The target was the accessory Sec system protein Asp3 of Streptococcus ratti, or possibly one domain of it: MYWKRVSNLNYLYGSSIHINGRKIRFYNELMPPSLLIQEWNSLSSYQSNQLQPDLPLLKKGSLYQISSYIQLVPEKSLYVRIEFFDRFSQLIDFKIFKEMTGQFRYPESAYSYRIQLVNAGCQSIEFDHLLLQSCS

The starting design was an 80-residue minibinder: DEIDRVVEAVIALAPDDAGKSERVRRWKREFREIIRDLKKSKSSRRFKVAVLYDYAEMLGQGASPEDLERVRRRIAELAQ

Co-folded model of the target and the binder:
């Protein structure tokens, strides 16, 4: 998962963004905690002009691993949140990865999911990608 | 301490009832564990505040808007 297209939301609270190839440097000291910095969706969305999903189809009941390739200032100032939804877009579960890495099982009842970067006090981010892998 | 009292206030947004889903009980355990780990690792106040807001949203789905807002205000005070 690479950084999605820059939006006006990324400039809220005086943020600045610098792009170097696929790497993103994000600076924001004033963003409140708990706000989303980035989001990847398993479903497409017309309202965001997204014609293809950001995330692959996952096998129900299977175990997956998230890994992050990111530099933070200060350390431990973001976390990953995953949300799972049923066919009626009802939230059926969620999981927080406080260390930006971890494992989750795709719920048997899940129809879709989204992965989010949550502000937990960051000043700057150097972001390359998140990696989502199956566990055998 | 102050954070522990706010944790209990967040948990109280979803009181134990007969027939409560195992998922809500698991969320409560995970919430306590995450906050405990963050305190032990001396994580920032802002990190803990972010997690408190997430669990307030999740555990407060069935709560009155007044109770949820009161808990949100207590969390905001911790960020100061």
């Amino acid at each position: 998962m690479y950084w999605k297209r820059v939006s006006n939301l990324n400039y809220l609270y005086g943020s600045s963004i610098h792009i170097n190839g696929r790497k993103i440097r994000f600076y924001n000291e004033l963003m409140p905690p708990s706000l989303l910095i980035q989001e990847w969706n398993s479903l497409s969305s017309y309202q965001s002009n997204q014609l293809q999903p950001d995330l692959p189809l996952l096998k129900k009941g299977s175990l997956y691993q998230i890994s992050s390739y990111i530099q933070l200032v200060p350390e431990k100032s973001l976390y990953v949140r995953i949300e799972f939804f049923d066919r009626f877009s009802q939230l059926i579960d969620f999981k927080i990865f406080k260390e930006m890495t971890g494992q989750f099982r795709y719920p048997e009842s899940a129809y879709s999911y989204r992965i989010q970067l949550v502000n937990a006090g960051c000043q700057s981010i150097e972001f390359d990608h998140l990696l989502l892998q199956s566990c055998s | 301490d102050e954070i522990d009292r706010v944790v209990e206030a967040v948990i109280a947004l979803a009181p134990d009832d007969a027939g409560k889903s195992e998922r809500v009980r698991r969320w409560k355990r995970e919430f306590r564990e995450i906050i405990r780990d963050l305190k032990k690792s001396k994580s920032s106040r802002r990190f803990k505040v972010a997690v408190l807001y997430d669990y307030a949203e999740m555990l407060g789905q069935g709560a009155s808007p007044e109770d949820l807002e009161r808990v949100r205000r207590r969390i905001a005070e911790l960020a100061q």

The site on the target comprised strand residues, including Y79, R81, I92, D93, F94 and I96, and loop residues, including M31 to S34, K76, L91, K98, A120 and G121. The binder met it with helices 2 and 3. All structures and effects described here came from computation, and none was measured. Each mutant was compared with the parent sequence, meaning the best design up to that point.

The first mutant, D54L in helix 3, ranked far lower than the parent sequence. The aspartate had formed a salt bridge with target R81 and a hydrogen bond with target Y79, while touching target I96. Leucine could make neither polar bond, which probably explained why no reliable binding pose emerged.

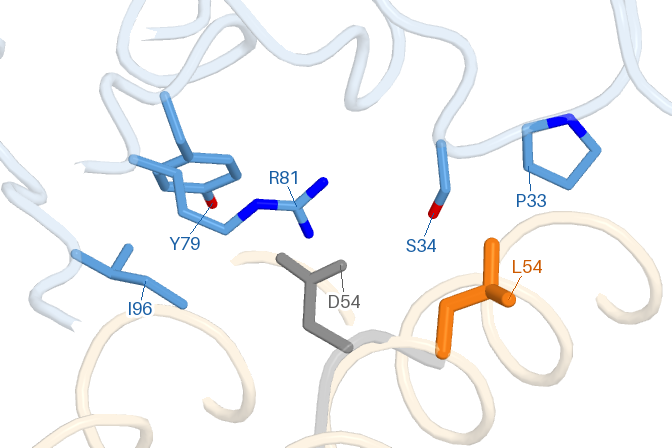
D54L is shown near target Y79, R81 and I96, with the old side chain in gray, the new one in orange and target residues in blue. These views use one predicted model apiece and draw its polar contacts as dashes; the text goes by what most predictions agree on, which may be fewer bonds.

D37Y/D54L was predicted to destabilize the complex severely. It removed the salt bridge from D37, in helix 2, to target K98, along with the polar bonds of D54. The binder could not be placed with confidence, but since D54L alone had done the same, the tyrosine's effect remained unknown.

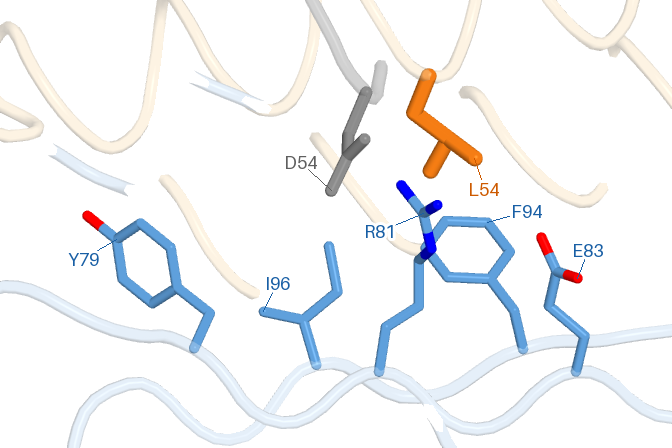
The D54L replacement of this mutant is shown near target Y79, R81 and F94.

R26Y/R46W ranked lower. In helix 2, position 26 exchanged a salt bridge with target D93 for a hydrogen bond to target K95. In helix 3, tryptophan still lay against target P33 and G121 but lacked the arginine's hydrogen bond to the target M31 backbone. Binder R23 and W27 also lost packing, and neither replacement could be singled out.

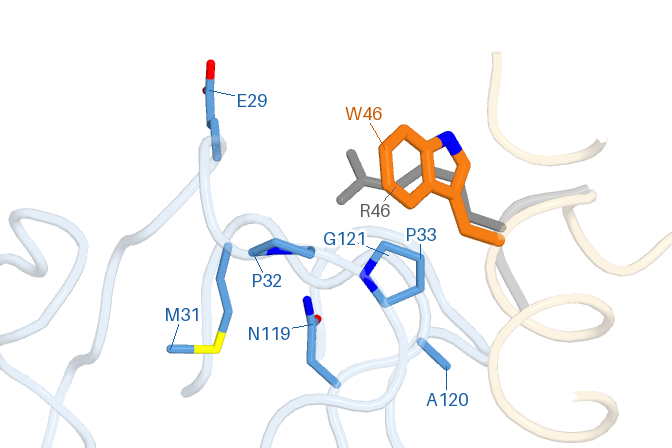
R46W is shown near target M31, P33 and G121.

L38M, in helix 2, was predicted to diminish binding. The leucine had only grazed target K98, and methionine made no lasting contact. The cost may have been indirect, because binder D37 lost its salt bridge to that lysine and binder R46 no longer touched target G121.

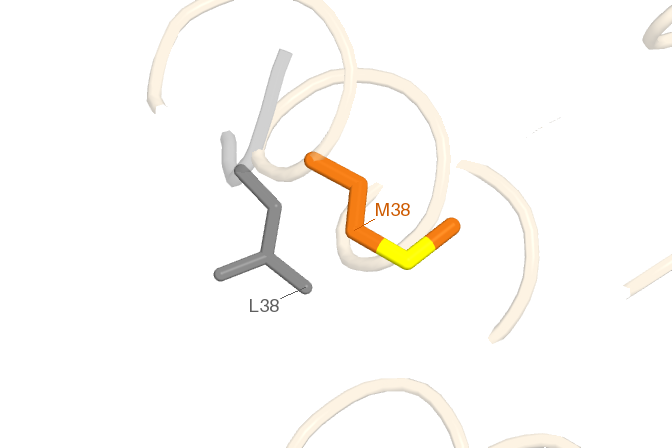
L38M is shown with the old binder laid onto the new pose and no target residue close enough to draw.

R23N/A50Y ranked far lower and gave no dependable pose. R23, in helix 2, had hydrogen-bonded to the target I92 backbone. A50, in helix 3, had nestled among target P33, S34, Y79 and A120, where a tyrosine was probably too large, although the two replacements were not separated.

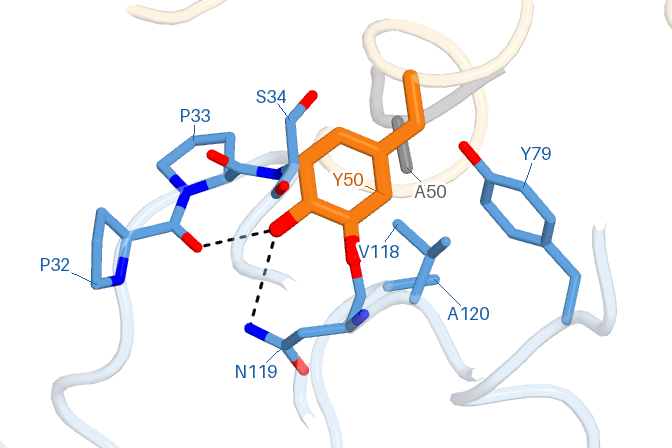
A50Y is shown near target P33, S34, Y79 and A120.

A large drop in binding was predicted for D37L. The aspartate had paired with the positive charge of target K98, and with leucine the model found no convincing arrangement. This suggested that the starting design relied on that charge pair.

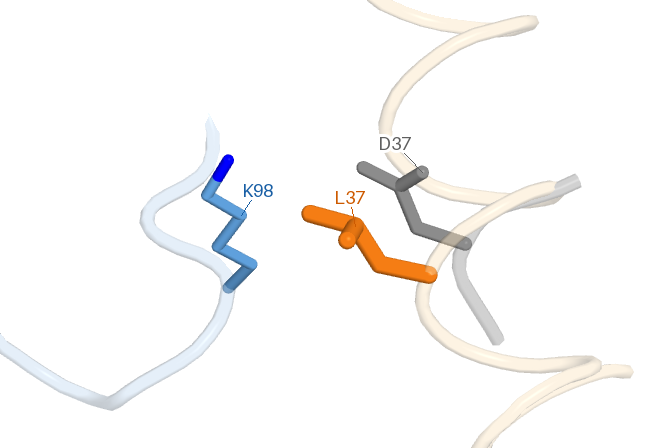
D37L is shown beside target K98.

R26E/D54Q was predicted to destabilize the complex greatly, and its pose was uncertain. Glutamate put a negative charge where arginine had bridged to target D93, while glutamine removed the charge facing target R81. Either change could have been responsible.

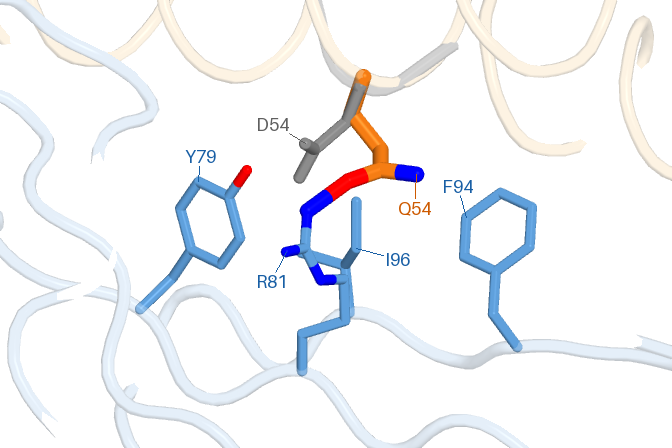
D54Q is shown near target Y79, R81 and I96.

S43Y, in the loop before helix 3, was predicted to boost binding. Serine had made no persistent contact, whereas tyrosine packed against target K76 and K98, whose long aliphatic stems plausibly suited an aromatic ring. Binder S41 also gained a backbone hydrogen bond to target K76. This mutant became the parent sequence.

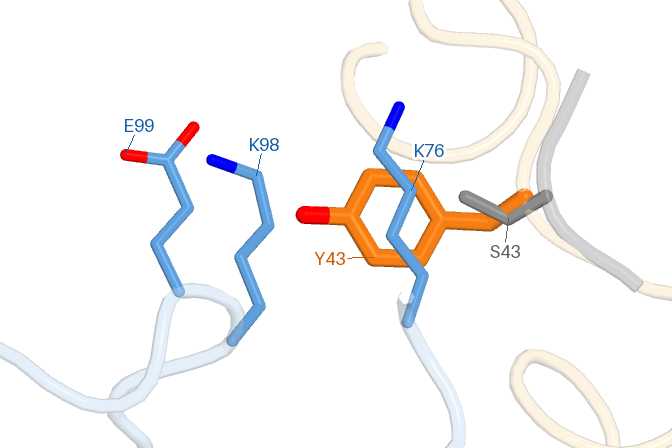
S43Y is shown near target K76, K98 and E99.

Y43Q/F47E ranked far below the new parent sequence and could not be positioned reliably. Besides the new tyrosine, it removed F47 of helix 3, which had contacted target K76, S77, Y79, K98 and A120. Two polar side chains presumably could not replace the packing of two rings, even beside lysines.

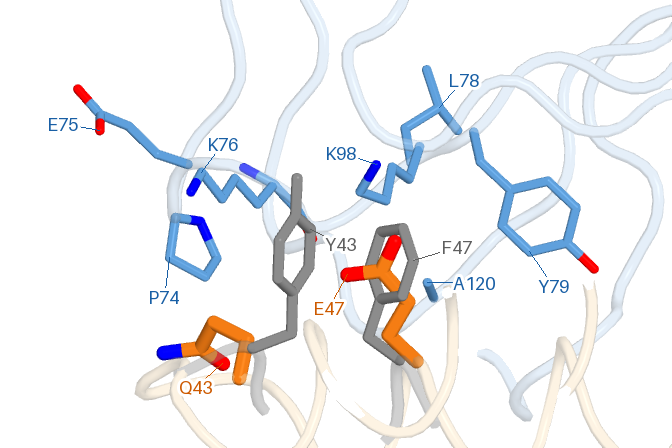
F47E and Y43Q are shown near target K76, Y79, K98 and A120.

R23K/V49I left the ranking essentially unchanged. Lysine kept the hydrogen bond to the target I92 backbone but lost the arginine's packing, and isoleucine, in helix 3, rested on target P33 as valine had. These conservative replacements were not carried forward.

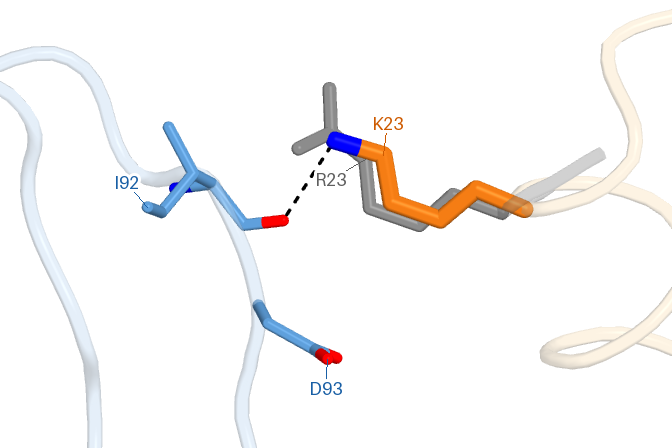
R23K is shown near target I92 and D93.

V49R was predicted to diminish binding sharply. Valine had sat against target P33, which arginine hardly reached, and a new hydrogen bond from binder Y43 to target E99 did not compensate. The proline ring seemed to favor a compact hydrophobic partner.

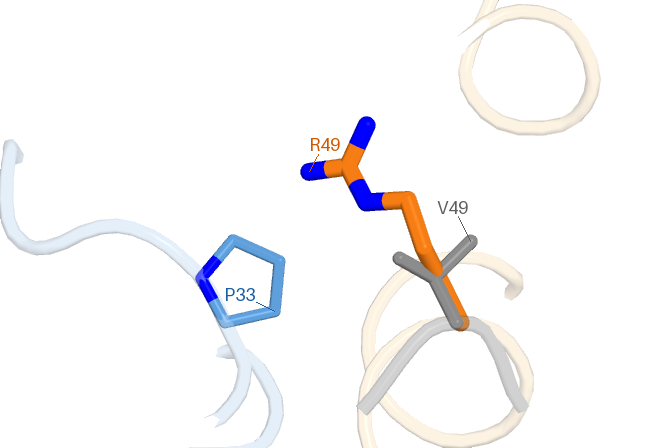
V49R is shown beside target P33.

R46K/F47Y ranked lower. Lysine packed against target P33 and G121 without the hydrogen bond to target M31. Tyrosine kept all the phenylalanine's contacts and added a hydrogen bond to the target K98 backbone. The contacts therefore offered no clear explanation for the decline.

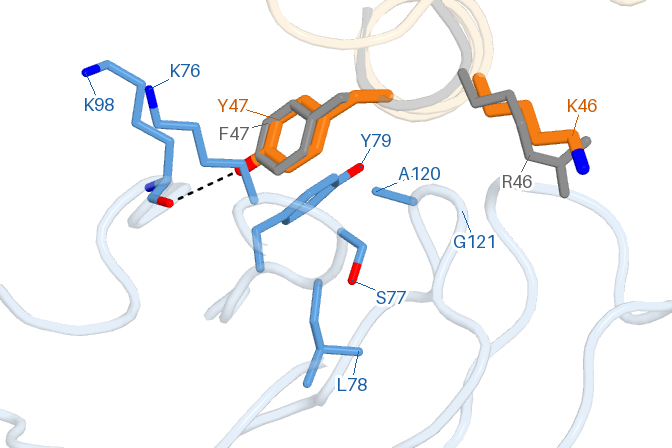
F47Y and R46K are shown near target K76, Y79, K98, A120 and G121.

A50E was predicted to destabilize the complex markedly. Glutamate hydrogen-bonded to target S34 but lost the alanine's contacts with target Y79, and the backbone hydrogen bonds from binder F47 to target A120 and binder S41 to target K76 disappeared. As suspected with tyrosine, the space was probably too tight for a larger side chain.

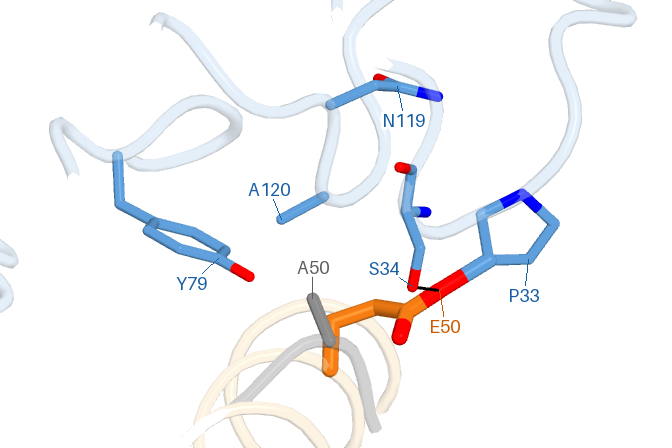
A50E is shown near target P33, S34, Y79 and A120.

W27F/Y43S ranked far lower, with no trustworthy pose. Restoring S43 gave up the packing on the target lysines, but the starting design had bound in the model with that serine, which implicated W27F. In helix 2, tryptophan had touched target F94 and donated a hydrogen bond to target D93, a bond that phenylalanine could not supply.

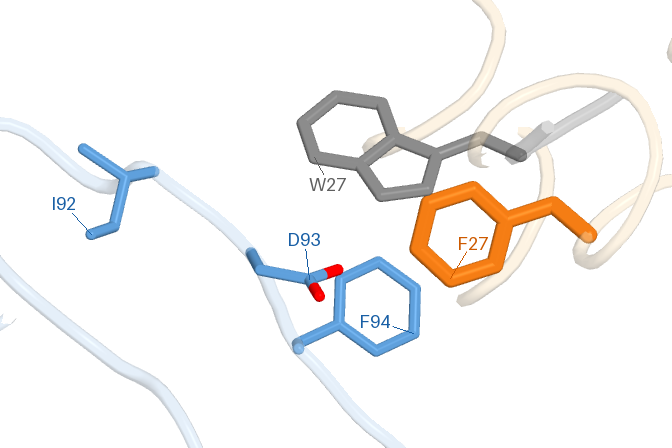
W27F is shown near target I92, D93 and F94.

R23V made no appreciable difference to predicted binding. Valine lost the hydrogen bond to target I92 and only brushed that residue, so the arginine's contacts appeared dispensable. This also made A50Y the likelier cause of the R23N/A50Y result.

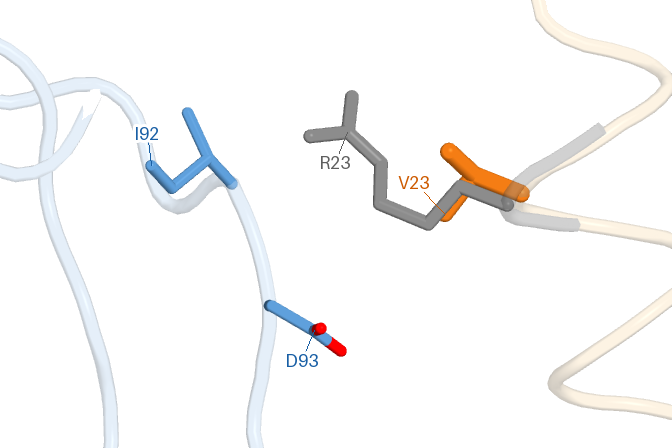
R23V is shown near target I92 and D93.

R46Q ranked about level with the parent sequence. Glutamine kept the contact with target G121 and dropped the hydrogen bond to target M31. Loss of that bond was thus unlikely to explain the earlier mutants containing R46W or R46K.

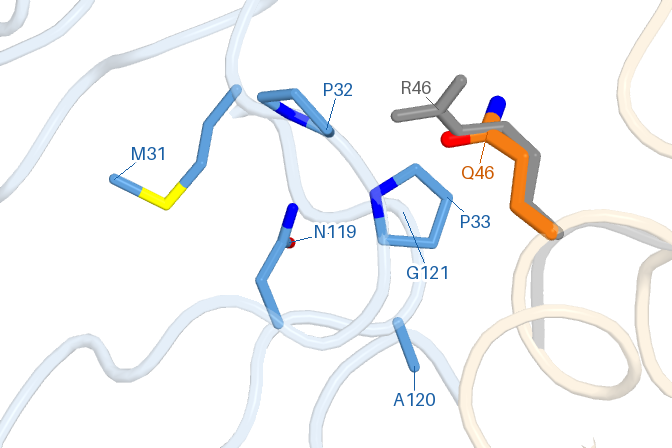
R46Q is shown near target M31, P33 and G121.

W27K/M58F was predicted to stabilize the complex. Lysine replaced the tryptophan's hydrogen bond to target D93 with a salt bridge, and both touched target F94 and hydrogen-bonded to its backbone. In helix 3, methionine had covered target L91 and F94, and phenylalanine extended this to I92 and D93. Binder Q61 also gained a hydrogen bond to the target L91 backbone. Charge pairing and broader packing may both have helped, and the two replacements entered the parent sequence together.

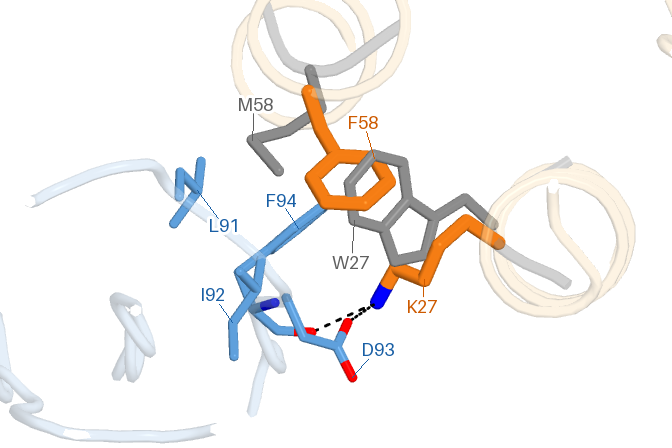
M58F and W27K are shown near target L91, I92, D93 and F94.

Y53T, in helix 3, ranked about the same as this parent sequence. Threonine touched target S34 just as tyrosine had, suggesting that the ring contributed little.

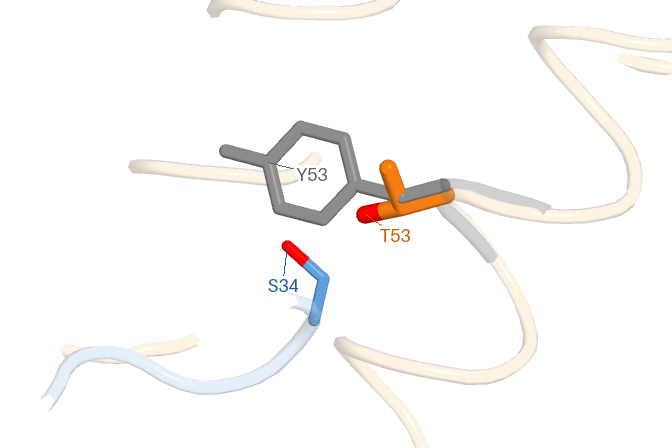
Y53T is shown beside target S34.

Predicted binding was also little changed by Y53R. Arginine replaced the packing on target S34 with hydrogen bonds to that residue and the target P33 backbone. However, binder V49 and A50 lost contact with P33, and binder F47 lost its backbone bond to target A120, so gains and losses may have cancelled. The parent sequence was retained.

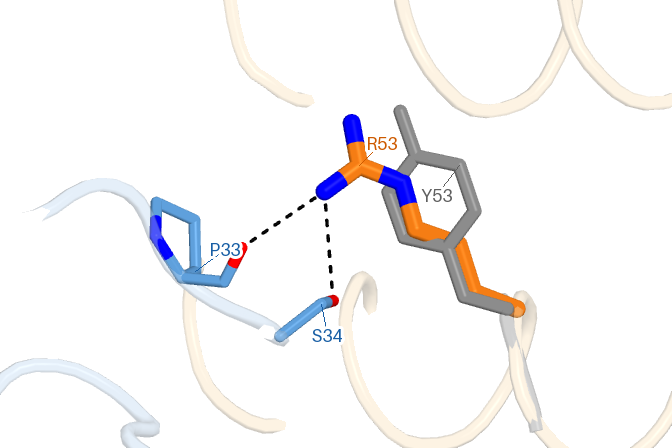
Y53R is shown near target P33 and S34.

The best design carried W27K/S43Y/M58F, ranked far higher than the start and had a confidently predicted interface: DEIDRVVEAVIALAPDDAGKSERVRRKKREFREIIRDLKKSKYSRRFKVAVLYDYAEFLGQGASPEDLERVRRRIAELAQ

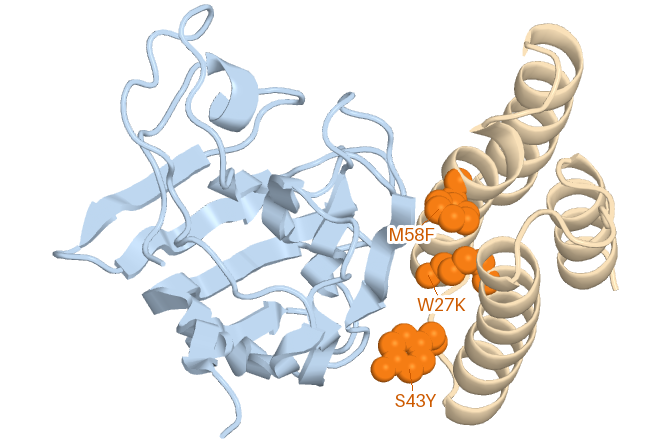
The whole final complex is shown with the target in pale blue, the binder in pale orange and the side chains that differ from the start as orange spheres.

Overall, the predictions favored a helix 3 with aspartate at position 54 facing target R81 and Y79, alanine in the tight space at 50, and a compact hydrophobic residue at 49 against target P33. They favored aromatic rings at 43 and probably 47, against target K76 and K98. At the other end of the site, they favored lysine at 27 with phenylalanine at 58, tested only as a pair, and retained R26 as a second positive charge opposite target D93. Positions 23, 46 and 53 tolerated several side chains when changed singly.

The changes to avoid were removing the charge at 54, enlarging 50, placing arginine at 49 and leaving 27 without a hydrogen-bond donor. D37 and L38 were also safer left alone, since replacing either lowered the rank of the starting design, although neither held a steady contact in the final model.